Target, a PTS EIIA type-2 domain-containing protein from Enterococcus: MAQAKIISIGEMVATTTENILILFGKKATSVLKDYAVIQEFINEEAKIVPGMELKFGDQVYHVEKVGNAVEHNMHELSHVNISFNPIDEDKMISSMIYVKPYVFPKLSEGMMITYEE

Starting binder, an 87-residue minibinder: RPMTKKDEKEFRKEILRLLKQARKELRAMRPDRYANKESEGYKDLLYDLRDFLYVFAGKVVSSIETKTGVDIPEEFVEEVFEEFLKQ

A model of the two together, with the target as the first chain:
């Protein structure tokens, strides 16, 4: 189980409607930070696998698919993209995880993100 | 509403500017890997993070659509992204 705290929510996150969330670690700045949620892991960074439970506070999601770049990006940048949309097999993105339910989470600063195997 | 030629010019400029800025910021997050022009990683940034930059471009486009009410075709986004990759 890995846990990260939401440090900041970029101003542009609320202005987009495609139901995709960009997560970065604390080193992200300016434009990246504006379009992303900044997370800081309290312990070791997550290893994300299909079937894993993902929580934003008490909001529970399950991982359907994991792109092949996700492990690298999480390790190197604390970065993952999360899609809350049905999977489009023809347009899969290597940096993306795909989760259910297909509902964009409510987010707040200080909220805990839990990556639970 | 459909995108006009004026919209195309303005949106292309803005999307490219933000992509270039995002690339610059990514280099700064791992300067040991991406910032030194002499390092192998400098040329490899787009190989490592191309898919992220595409997702980022999509979020920029979504924000523009929300603020302006203009429908931006996927073909336009792909065209601008390919232009970005050449720079």
């Amino acid at each position: 189980m890995a846990q990260a705290k939401i440090i900041s929510i970029g101003e542009m996150v609320a202005t987009t409607t495609e139901n995709i969330l960009i997560l970065f670690g604390k080193k992200a700045t300016s434009v990246l930070k504006d379009y992303a949620v900044i997370q800081e892991f309290i312990n070791e960074e997550a290893k994300i696998v299909p079937g894993m439970e993902l929580k934003f506070g008490d909001q529970v999601y399950h991982v359907e698919k994991v792109g092949n770049a996700v492990e690298h990006n999480m390790h190197e940048l604390s970065h993952v993209n999360i899609s809350f949309n049905p999977i489009d097999e023809d347009k899969m993105i290597s940096s993306m995880i795909y989760v259910k339910p297909y509902v964009f989470p409510k987010l707040s600063e200080g909220m805990m993100i839990t990556y639970e195997e | 509403r459909p995108m006009t030629k004026k919209d195309e010019k303005e949106f292309r400029k803005e999307i490219l500017r933000l992509l270039k800025q995002a690339r610059k910021e990514l280099r700064a997050m791992r300067p040991d890997r991406y910032a030194n022009k002499e390092s192998e990683g400098y040329k490899d940034l787009l190989y490592d993070l191309r898919d992220f930059l595409y997702v980022f471009a999509g979020k920029v486009v979504s924000s523009i659509e929300t603020k302006t009410g203009v429908d931006i075709p996927e073909e336009f986004v792909e065209e601008v992204f390919e232009e970005f990759l050449k720079q």

The site centered on a hydrophobic patch of the target formed by I22, F24, V31, L32, Y35 and L77. It was bordered by the polar stretch T15 to E18 and by a loop carrying I93 and S94. The binder covered it mainly with helices 1 and 3. All structures and binding outcomes here are predictions, with no affinity measurements behind them.

Each variant was built on and compared with the parent sequence, the best design up to that point. Substitutions always refer to the binder.

## Variant 1

L26I+T66N ranked level with the parent sequence and was not kept. In helix 1, I26 still touched target L32 but no longer reached F24. In helix 3, N66 preserved the hydrogen bond to the backbone of target T15 without packing against that residue. Both small losses appeared tolerable.

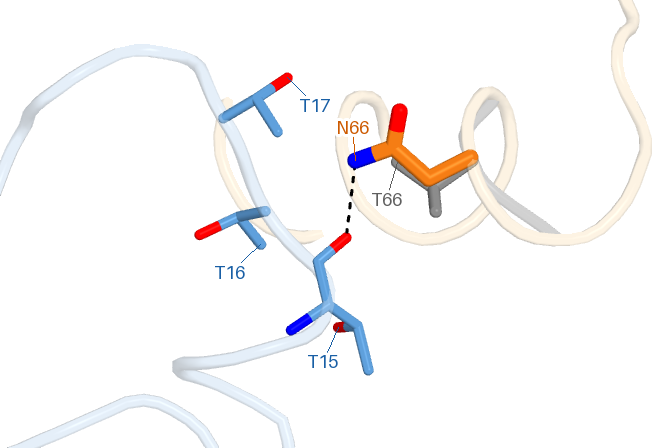
T66N beside target T15, T16 and T17, with the old side chain gray, the new one orange and target residues blue. Only one of the repeated predictions is pictured each time, with dashes for its possible hydrogen bonds; the discussion ignores those that don't recur across predictions.

## Variant 2

K59N+V60T, both in helix 3, ranked higher and became the parent sequence. The shorter N59 gave up lysine's salt bridge to target E18, hydrogen bond to T16 and contact with I22, but kept the bond to the I20 backbone. T60 lay against target Y35, as valine had. Binder S62 and S63 added packing along target T15 to E18, so a closer fit there may have outweighed the lost bonds.

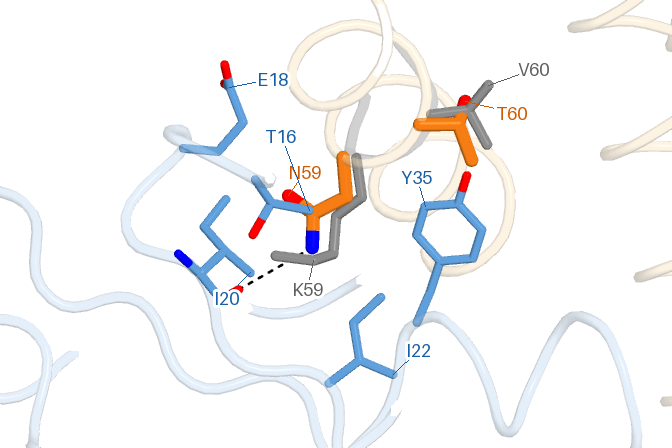
K59N+V60T with target T16, E18, I20, I22 and Y35.

## Variant 3

D51E+F56L+T66V was predicted to weaken binding greatly and was discarded. Each substitution removed something from helix 3: E51 lost the hydrogen bond to the backbone of target S94, L56 kept target Y35 but lost V31, and V66 had no hydroxyl to offer the target T15 backbone. Their individual costs could not be separated.

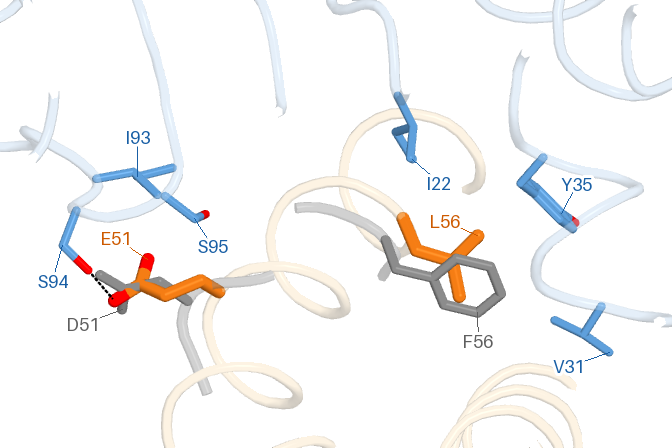
D51E+F56L near target V31, Y35, I93 and S94.

## Variant 4

F52Y+F56M+T60E ranked far lower, so the parent sequence stood. Y52 and M56 touched the same target residues as the phenylalanines, while E60 replaced packing on target Y35 with a hydrogen bond. Binder N59 and S62 lost their bonds to the target backbone. Added polarity at the hydrophobic patch, or loss of the ring at 56, may have shifted helix 3.

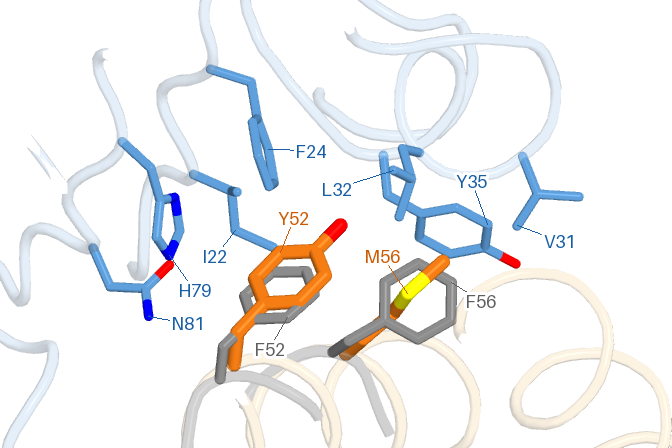
F52Y+F56M among target I22, F24, V31, L32, Y35 and H79.

## Variant 5

With R33L+T60V the design ranked higher, and both substitutions were carried forward. Position 33, in helix 2, went from grazing target E76 to grazing H72. The restored V60 presented a nonpolar surface to the ring of target Y35. Elsewhere, binder R30 exchanged its salt bridge with target E76 for a hydrogen bond to N73, and binder D48 gained bonds to target N73 and S94. That rearrangement may have contributed.

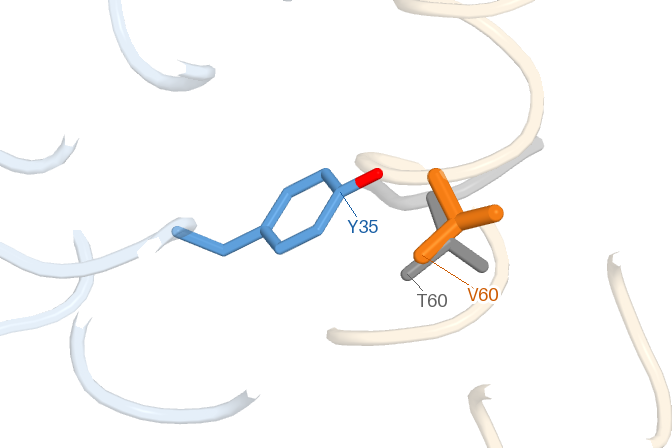
T60V next to target Y35.

## Variant 6

Q21M+E25H, in helix 1, left the ranking essentially unchanged and was set aside. M21 rested on target V31 much as glutamine had. H25 gave up glutamate's hydrogen bonds to target S30 and the backbone of V31 and L32, but formed one to T29, which perhaps compensated.

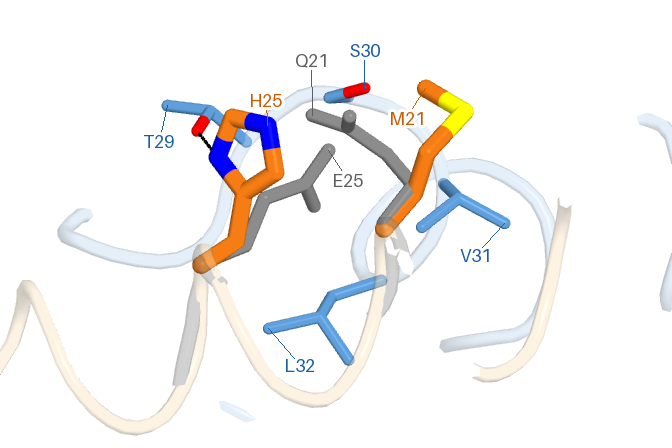
Q21M+E25H alongside target T29, S30, V31 and L32.

## Variant 7

V55L+V60I made no appreciable difference to predicted binding and was not adopted. L55 stayed on target I93 while trading I20 and M96 for I22 and N81, and I60 still met target Y35. Both helix 3 positions seemed to have room for a slightly larger aliphatic side chain.

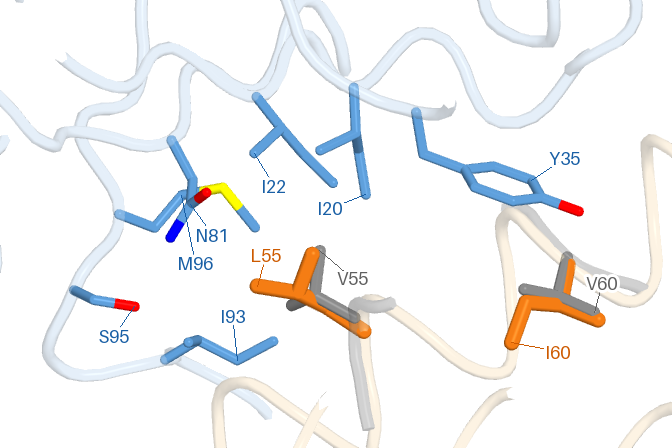
V55L+V60I with target I20, I22, Y35, N81, I93 and M96.

## Variant 8

R30Q+R50K+D51E was predicted to strengthen binding and became the parent sequence. Q30, in a binder loop, kept the hydrogen bond to target H72 and the contact with L77, but lost the bond to N73. Position 50 had no persistent target contact before or after. E51 reproduced aspartate's packing on target I93 and bonds to S94. The contacts did not explain the gain.

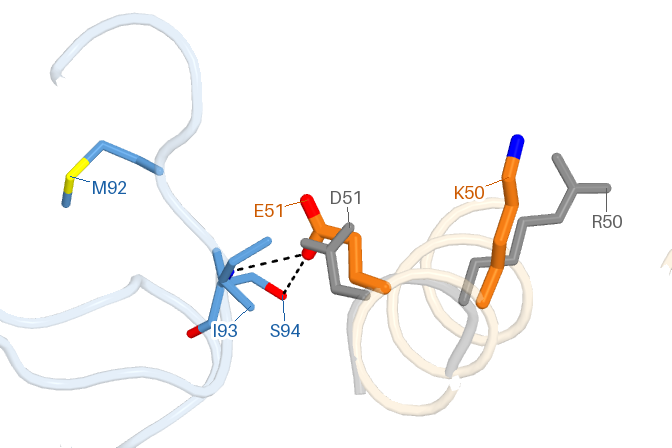
R50K+D51E, shown with target M92, I93 and S94.

## Variant 9

L18A+E51M+N59R fell far below the parent sequence and was dropped. In helix 1, A18 scarcely reached target V31, which leucine had packed against. M51 retained target I93 but lost the hydrogen bonds to S94. The long R59 extended to target I22 and Y35 and lost the I20 backbone bond. Losing polar anchors on both borders of the patch was a plausible cause.

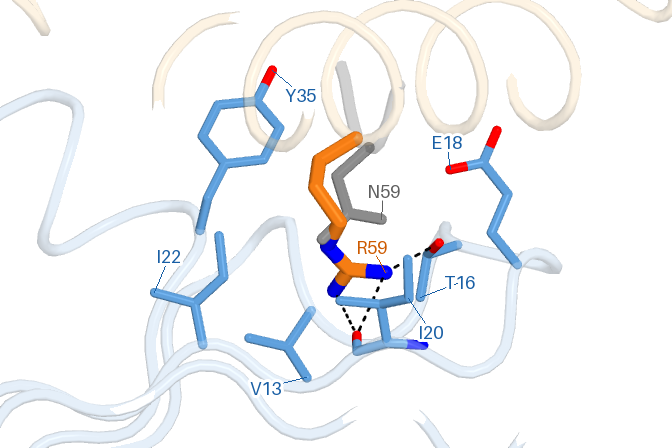
N59R amid target T16, E18, I20, I22 and Y35.

## Variant 10

K6E+T66H ranked about the same, leaving the parent sequence in place. Position 6, early in helix 1, made no lasting target contact in either form. H66 lay against target T15 without threonine's hydrogen bond to its backbone, suggesting that this bond was dispensable.

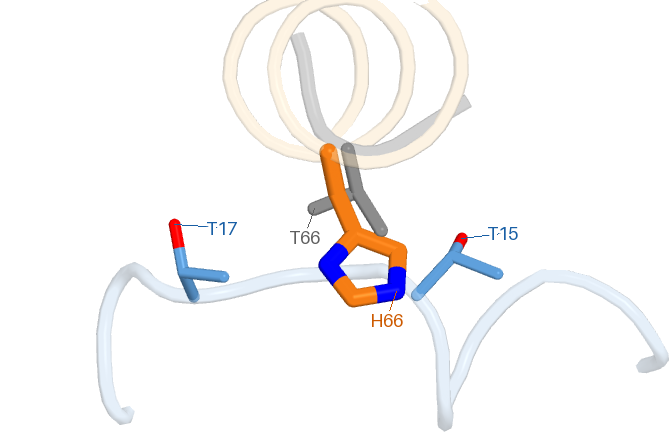
T66H beside target T15 and T17.

## Variant 11

Predicted binding weakened sharply with E25Q+F56I, and neither was kept. The neutral Q25 still bonded to target S30 and the L32 backbone but lost hold of V31. Where F56 had spanned target V31, L32 and Y35, I56 only brushed I22 and L32. Since histidine had been tolerated at 25, the missing aromatic ring was the likelier cause, though it was not tested alone.

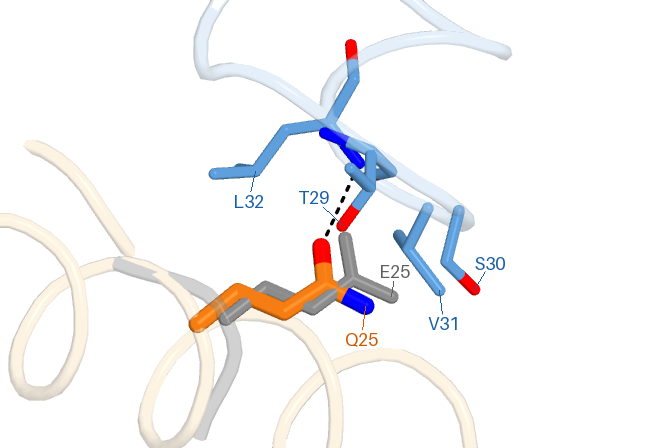
E25Q near target T29, S30, V31 and L32.

## Variant 12

D48I+N59L+S63Q, all in helix 3, ranked lower and was discarded. I48 touched target A69 in place of bonding to S94. L59 added packing on target E18 and I22 but lost the I20 backbone bond, and Q63 left target T15 for M12. The new packing apparently did not repay the lost hydrogen bonds.

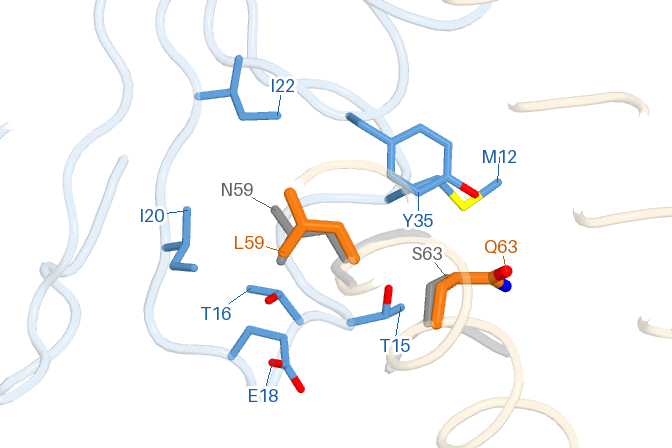
N59L+S63Q with target M12, T15, T16, E18, I20 and I22.

## Variant 13

M29L+N59Q ranked on a par with the parent sequence, which was retained. In helix 1, L29 kept methionine's contacts with target F24, K27 and L77 but not A28. Q59 preserved the packing on target T16 and the bond to the I20 backbone, consistent with one amide standing in for another.

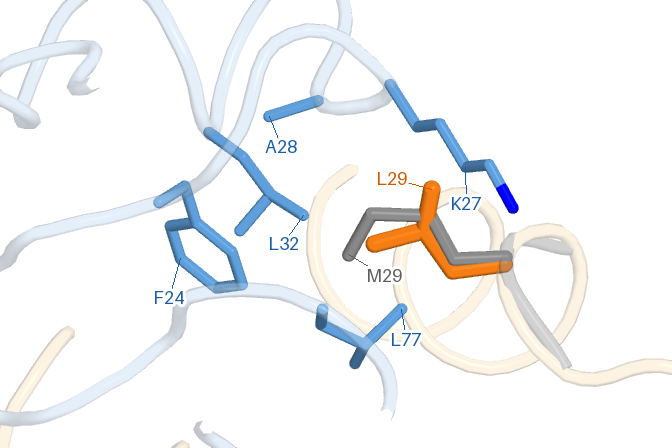
M29L among target F24, K27, A28, L32 and L77.

## Variant 14

The ranking hardly moved with K43E+D48N, and the pair was not carried forward. Position 43 in helix 3 had no stable target partner with either charge. N48 hydrogen-bonded to target S94 as aspartate had, so that interaction did not seem to need a negative charge.

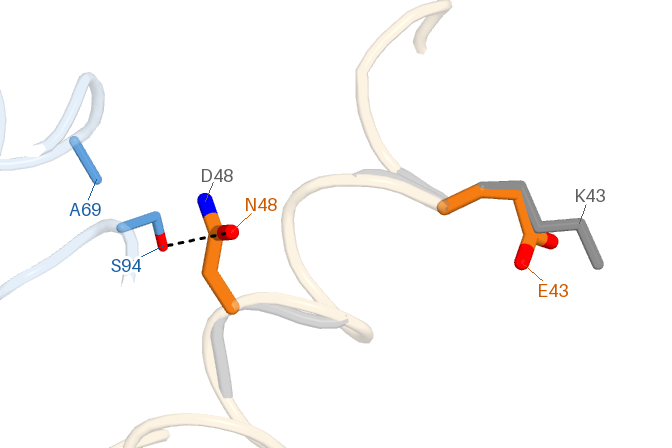
K43E+D48N, shown with target A69 and S94.

## Variant 15

Q30F+S62L ranked much lower and was rejected. F30 stayed against target L77 but lost the hydrogen bond to H72. Binder S62 had nestled against target T16, T17 and E18 and bonded to the T17 backbone, whereas L62 touched only E18. A bulky nonpolar group probably suited that polar loop poorly, although either substitution could have driven the drop.

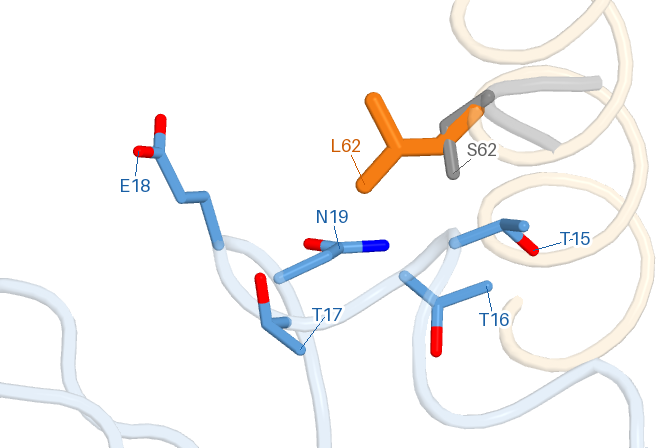
S62L along target T15 to N19.

## Variant 16

L33K+Y47K+N59L left predicted binding about where it was and did not replace the parent sequence. K33 packed against target H72, which leucine had only grazed, and position 47 remained without a regular target contact. L59 exchanged the bond to the target I20 backbone for packing on E18, I20 and I22. Its tolerance here pointed toward D48I or S63Q as the liability in variant 12.

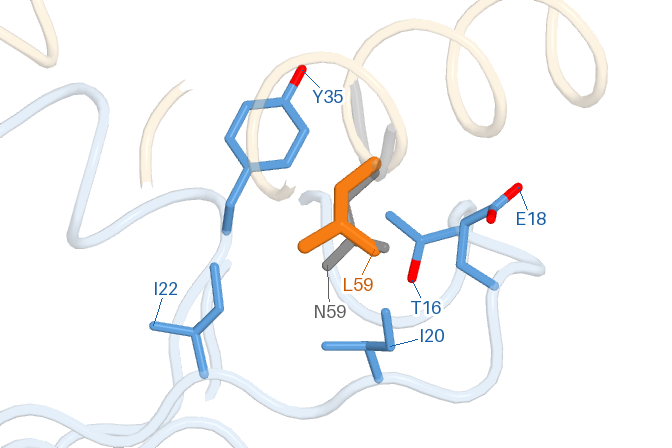
N59L beside target T16, E18, I20, I22 and Y35.

## What the predictions favor

The best design was variant 8, which ranked far higher than the start and differed from it by R30Q+R33L+R50K+D51E+K59N.

Final binder: RPMTKKDEKEFRKEILRLLKQARKELRAMQPDLYANKESEGYKDLLYDLKEFLYVFAGNVVSSIETKTGVDIPEEFVEEVFEEFLKQ

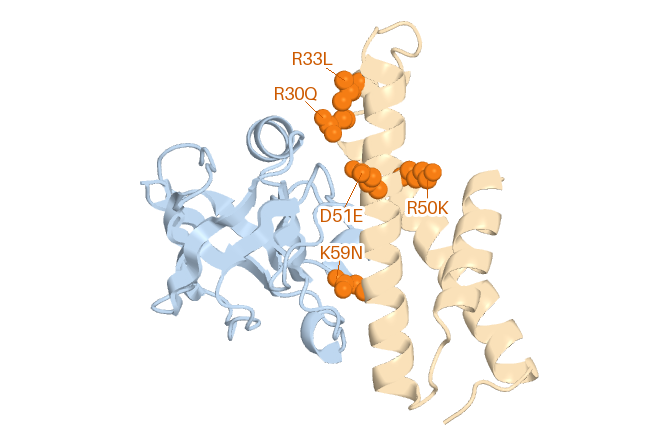
The final complex, with the target pale blue, the binder pale orange and side chains that differ from the start as orange spheres.

The predictions favor a hydrophobic center, with binder F52 and F56 covering target I22, F24, V31, L32 and Y35. Nonpolar side chains at binder positions 18, 26, 29, 55 and 60 surround them, and conservative swaps were tolerated at all of these but 18, where none was tried. Every variant that replaced F56 ranked far lower, although each carried other substitutions too.

Around that center, the favored binder residues form hydrogen bonds: E25 to target S30 and the adjoining backbone, Q30 to target H72, D or N at 48 and an acid at 51 to target S94, and small serines at 62 and 63 to target T17 and T15. Binder position 59 accepted N, Q or L, and position 66 accepted T, N or H.

The changes to avoid, as inferred from combined substitutions, are removing the ring at 56, adding polarity at 52 or charge at 60, trimming L18, placing arginine at 59, enlarging 62 or 63, and replacing the hydrogen-bonding side chains at 30, 48 or 51 with hydrophobic ones.